# Side-chain replacements in an antibody Fv against YozC

The target is YozC, an uncharacterized protein from Bacillus subtilis.

Target sequence: MIHKNWLEKETIKKVKCVQTNAKKYIVNRVLTPGKEYEVKNETEEFLFVVDNTNKVGGYYKEYFEEM

The site combines its N-terminal segment and helix with a strand surface bordered by aromatic residues.

Starting Fv: VH: EVQLVESGGGLVQPGGSLRLSCAASGFRFEYAGMNWVRQAPGKGLEWVGEIESKLDDYTTHYAESVKGRFTISRDDSKNSLYLQMNSLKTEDTAVYYCARLDPWSGVLSLLLGNTDPWGQGTTVTVSS VL: DIVMTQTPLSLSVTPGQPASISCKSSQSLLYSNGNSYLNWVLQKPGQSPQRLIYEASNRDSGVPDRFSGSGSGTDFTLKISRVEAEDVGVYYCMQLYGKHTFGQGTKLEIK

Binder residues carry H: (heavy) or L: (light), and unprefixed residues belong to the target. Numbering runs sequentially along each chain, with no antibody scheme. All structures are computed, and every binding outcome is a prediction drawn from a modeled interface, with nothing measured. Each candidate is built on the incumbent, the best design so far.

## L:Leu96 to Trp

With L:Leu96 to Trp, predicted affinity is neither gained nor lost. The CDR-L3 leucine grazes Met1 and Lys4, while tryptophan rests against Lys4 and hydrogen-bonds to it through its backbone. L:Tyr31 loses its own bond to Lys4, perhaps canceling the benefit.

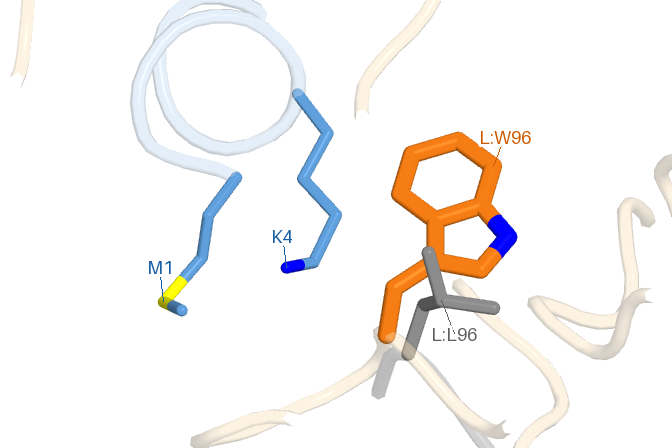
L:Leu96 to Trp beside Met1 and Lys4, with the old side chain gray, the new one orange and target residues blue. These views use one predicted model apiece and draw its polar contacts as dashes; the text counts only contacts that most of the models share.

## H:Ala32 to Trp

According to the prediction, the H:Ala32 to Trp variant binds worse than the incumbent. Neither residue holds a target contact from this CDR-H1 position. H:Leu108 leaves Gly58 and H:Leu111 leaves Phe46, suggesting that the bulky indole disturbs CDR-H3 indirectly.

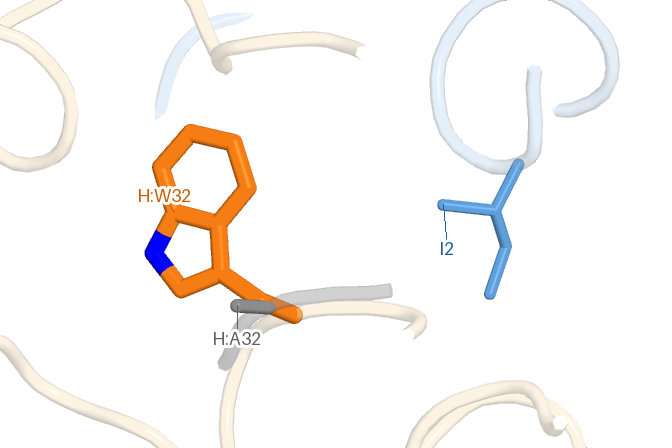
H:Ala32 to Trp, with Ile2.

## H:Trp104 to Asn

It would seem that H:Trp104 to Asn leaves computed affinity where it was. The CDR-H3 tryptophan lies against Ile2, His3, Trp6 and Phe48, whereas asparagine only brushes the first two. New packing on Met1 by neighboring binder residues may compensate.

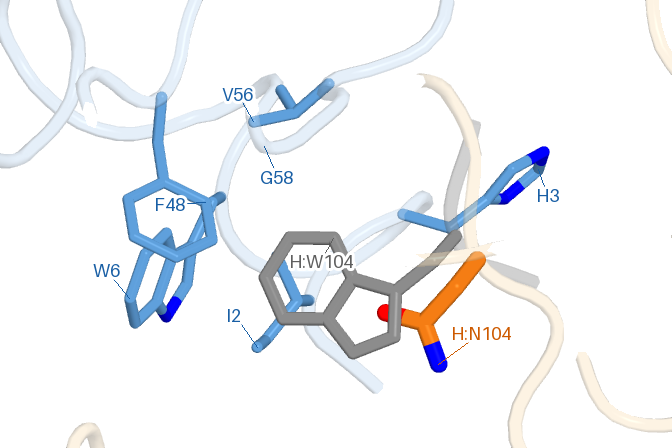
H:Trp104 to Asn among Ile2, His3, Trp6 and Phe48.

## H:Thr115 to Val

The H:Thr115 to Val variant is no different from the incumbent in predicted binding. A methyl replaces a hydroxyl at a CDR-H3 position with no lasting target contact before or after.

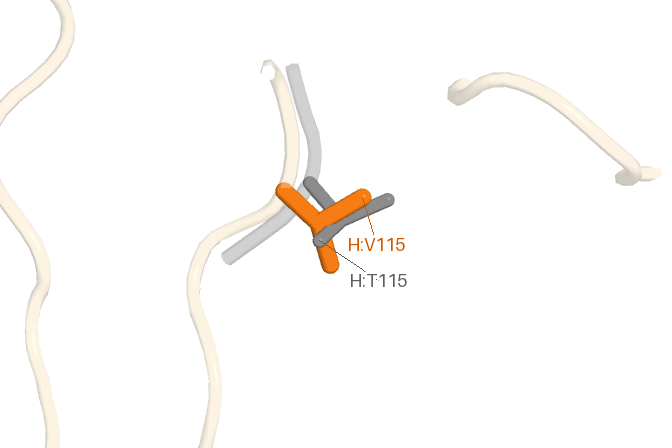
H:Thr115 to Val, with no target residue near enough to draw.

## H:Gly106 to Ser

H:Gly106 to Ser brings neither gain nor loss in modeled affinity. Glycine skims Asp51 and Gly57 through Tyr59, while serine skims Lys55 in a shifted pose. H:Ser105 loses its hydrogen bond to Asp51 and H:His61 gains one to Lys4, apparently an even trade.

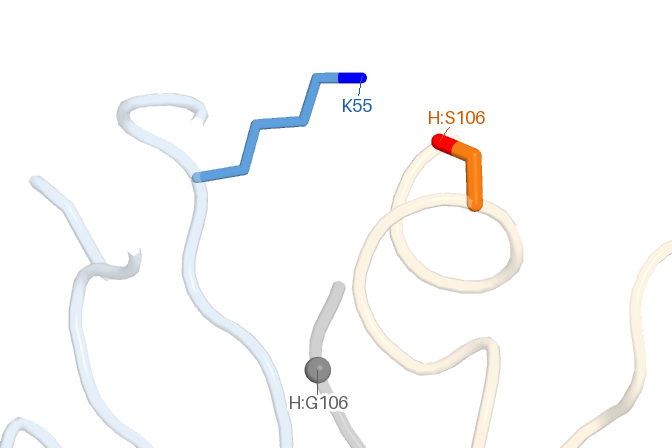
H:Gly106 to Ser near Lys55, with the old binder laid onto the new pose.

## H:Leu101 to Trp, H:Ser105 to Lys, L:Tyr31 to Asn

By the prediction, this triple variant probably binds worse than the incumbent. H:Lys105 gives up serine's hydrogen bond to Asp51 and puts a positive charge beside Lys55. L:Asn31 loses the tyrosine's hold on Lys4 and Leu7, and H:101 has no stable target contact in either form. The blame cannot be assigned to one replacement.

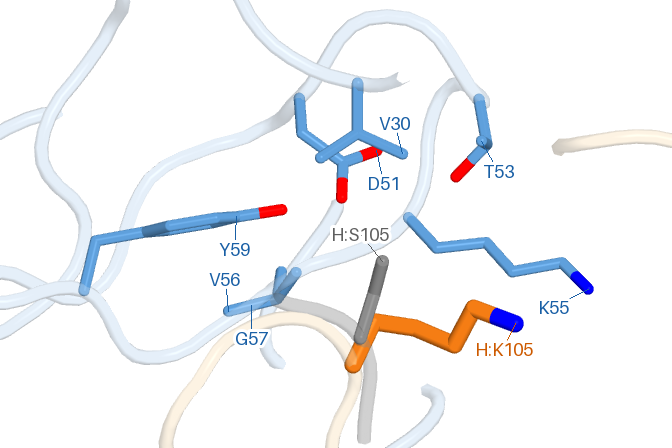
H:Ser105 to Lys near Asp51, Lys55 and Val56.

## H:Trp104 to Ser, H:Ser105 to Arg, L:Ser32 to Ile

These three replacements appear to leave predicted affinity unchanged. H:Ser104 forfeits the indole's contacts, and H:Arg105 drops the Asp51 bond while bringing like charge near Lys55. Possibly in compensation, L:Ile32 meets Leu7 and Glu8, and H:Glu50 and H:Glu52 form salt bridges with Lys4.

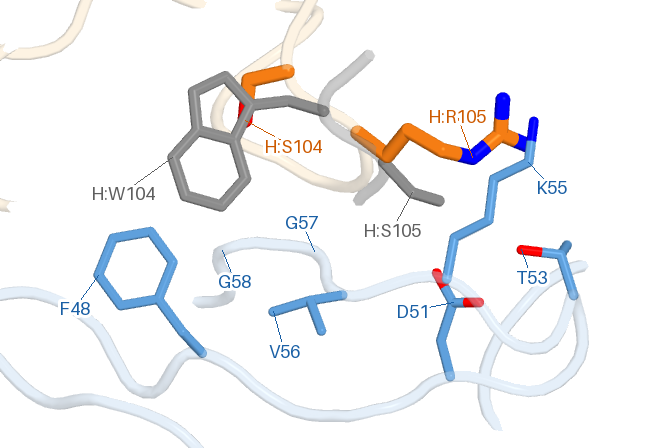
H:Ser105 to Arg and H:Trp104 to Ser, with Phe48, Asp51 and Lys55.

## H:Ala32 to Phe, H:Trp104 to Phe, H:Leu110 to Tyr

This candidate matches the incumbent in computed binding. H:Phe104 keeps aromatic packing with Trp6 and Phe48 but releases Ile2 and His3. H:Tyr110 meets Tyr25 more loosely than leucine does, and H:Phe32 finds no steady target partner.

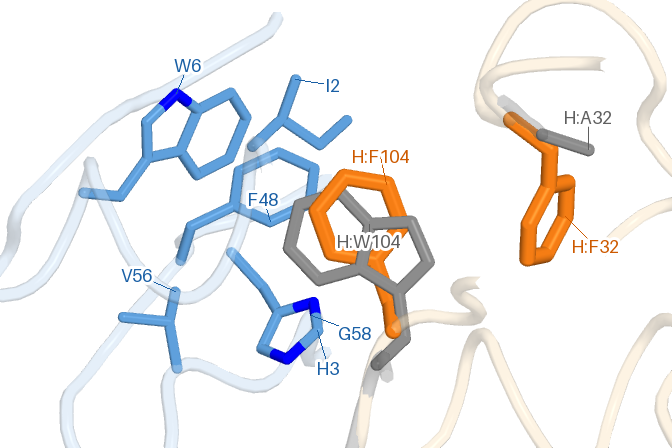
H:Trp104 to Phe and H:Ala32 to Phe, with Ile2, His3, Trp6 and Phe48.

## H:Pro103 to Ile

After H:Pro103 to Ile, expected affinity is neither gained nor lost. Both nonpolar side chains lean on Ile2, and extra contacts between H:Asp102 and Met1 bring no evident benefit. The starting Fv remains the incumbent.

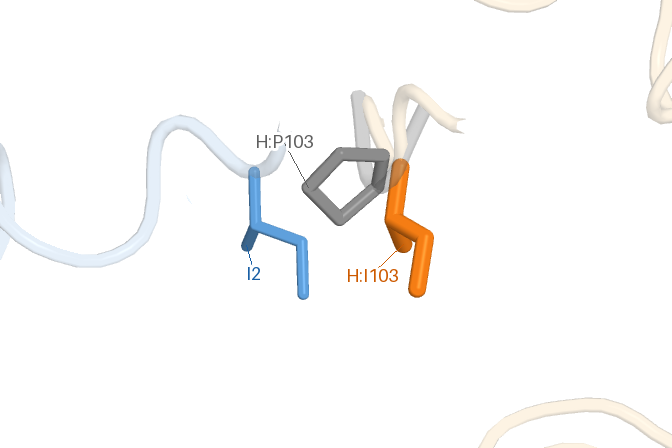
H:Pro103 to Ile beside Ile2.

## H:Gly33 to Tyr

According to the prediction, the H:Gly33 to Tyr variant binds better than the incumbent, and it is carried forward. Glycine offers no side chain, whereas tyrosine reaches from CDR-H1 to Ile2. Covering this hydrophobic residue plausibly outweighs the lost packing of L:Tyr37 against Lys4.

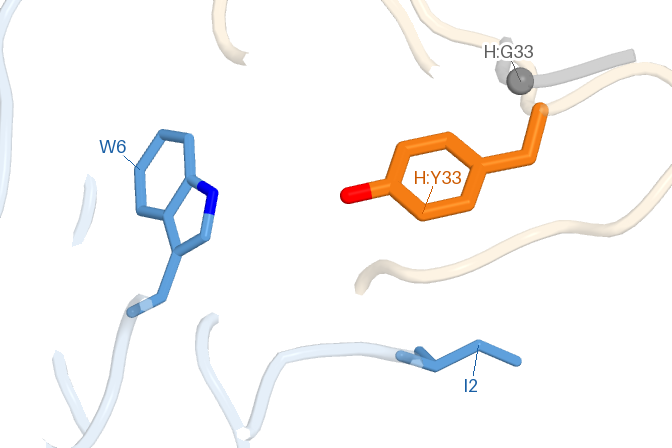
H:Gly33 to Tyr, with Ile2 and Trp6.

## H:Pro103 to Asn, H:Leu110 to Gln, L:Asn35 to Tyr

It would seem that these replacements leave modeled affinity higher, and all three join the incumbent. H:Asn103 retains a backbone hydrogen bond to His3 and now lies against Ile2 and Lys55. H:Gln110 preserves the Tyr25 contact.

In CDR-L1, L:Tyr35 turns a glancing approach into a hydrogen bond to the Thr53 backbone and packing against Lys55, whose long aliphatic stem suits an aromatic ring. The individual contributions are unresolved.

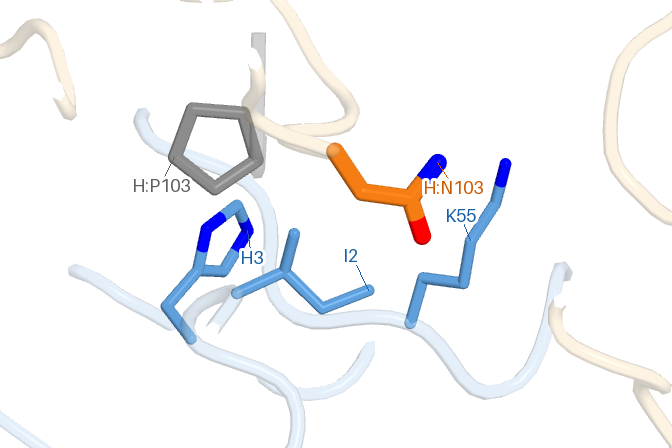
H:Pro103 to Asn among Ile2, His3 and Lys55.

## H:Tyr33 to Phe

The H:Tyr33 to Phe variant is predicted to be a slightly weaker binder, so tyrosine stays. Both rings cover Met1, Ile2 and His3, but H:Asn103 and H:Trp104 lose their backbone hydrogen bonds to His3. The hydroxyl may help maintain that geometry indirectly.

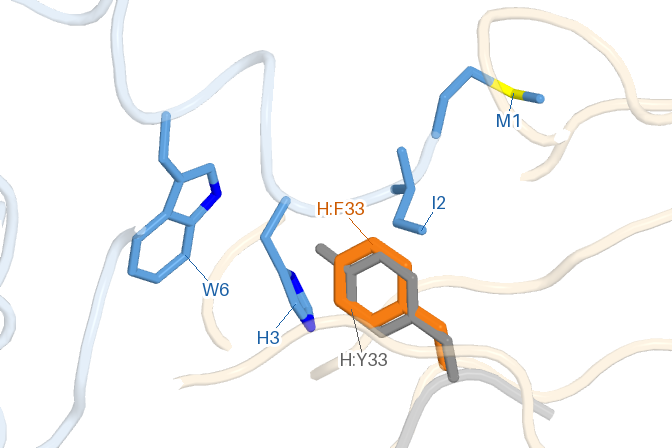
H:Tyr33 to Phe, with Met1, Ile2, His3 and Trp6.

## H:Leu101 to Phe

As a result of H:Leu101 to Phe, predicted affinity is gained, and this candidate becomes the incumbent. Both residues only graze Ile2, so the contacts do not explain the gain. Phenylalanine might support the base of CDR-H3, although the earlier candidate containing tryptophan here gives no support to bulk as a rule.

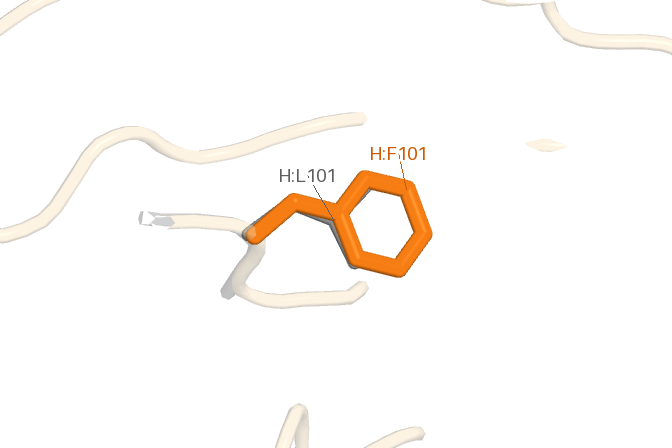
H:Leu101 to Phe, with no target residue within drawing range.

## H:Asn103 to Ser

In the model, the H:Asn103 to Ser variant binds no differently from the incumbent, which is retained. Packing on Ile2 and Lys55 fades and the backbone bond to His3 goes. New hydrogen bonds, including one from H:Tyr33 to Trp6, may make up the difference.

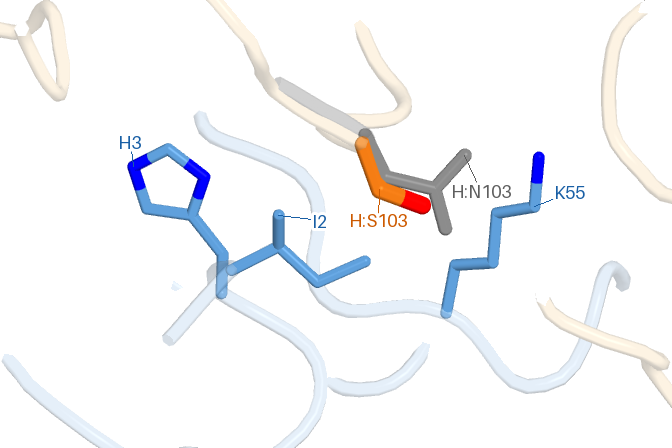
H:Asn103 to Ser near Ile2, His3 and Lys55.

## H:Asp102 to Lys

H:Asp102 to Lys seems to leave computed affinity where it was, and is not adopted. Aspartate only brushes Ile2 and His3, and lysine makes no persistent target contact, which may explain why reversing the charge is tolerated.

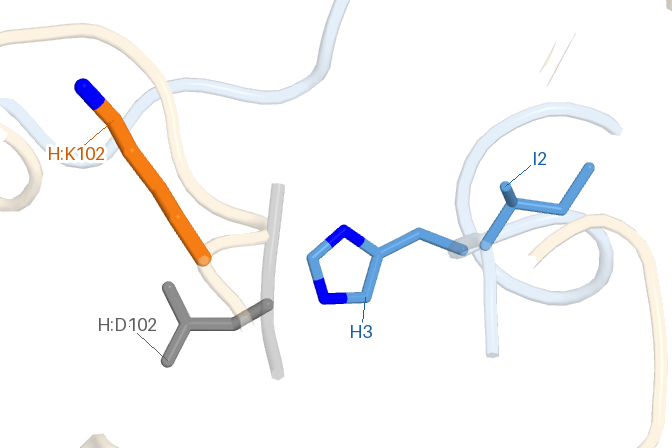
H:Asp102 to Lys, with Ile2 and His3.

## The final design and what YozC asks of a binder

The best design carries H:Gly33 to Tyr, H:Leu101 to Phe, H:Pro103 to Asn, H:Leu110 to Gln and L:Asn35 to Tyr. It is predicted to bind far better than the start, with a confidently modeled interface.

Final Fv: VH: EVQLVESGGGLVQPGGSLRLSCAASGFRFEYAYMNWVRQAPGKGLEWVGEIESKLDDYTTHYAESVKGRFTISRDDSKNSLYLQMNSLKTEDTAVYYCARFDNWSGVLSQLLGNTDPWGQGTTVTVSS VL: DIVMTQTPLSLSVTPGQPASISCKSSQSLLYSNGYSYLNWVLQKPGQSPQRLIYEASNRDSGVPDRFSGSGSGTDFTLKISRVEAEDVGVYYCMQLYGKHTFGQGTKLEIK

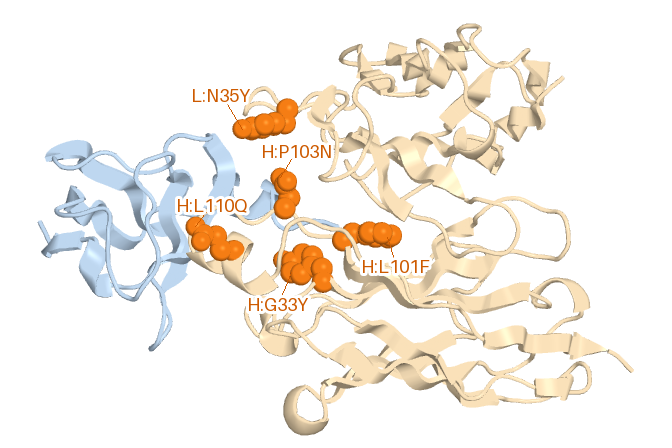
The final complex, with YozC pale blue, the binder pale orange and side chains that differ from the start as orange spheres.

The predictions favor an aromatic ring at H:33 over Met1, Ile2 and His3, with tyrosine slightly ahead of phenylalanine, and they favor phenylalanine over leucine at H:101. L:Tyr35, H:Asn103 and H:Gln110 are favored as a set, although serine does about as well at H:103.

Along the target strand, the favored model uses backbone hydrogen bonds from H:Ser105, H:Val107 and H:Leu108 to Gly58, with the small polar H:Ser105 also bonding to Asp51. Aliphatic H:Val107, H:Leu108 and H:Leu111 cover the aromatic surface around Tyr25, Phe46 and Phe48. H:Arg28 and L:Glu55 supply complementary charges to Glu45 and Lys55. H:Trp104 looks central, yet smaller residues there leave predicted binding about level.

The predictions argue against tryptophan at H:32 and, less firmly, against combining tryptophan at H:101, lysine at H:105 and loss of the L:Tyr31 ring.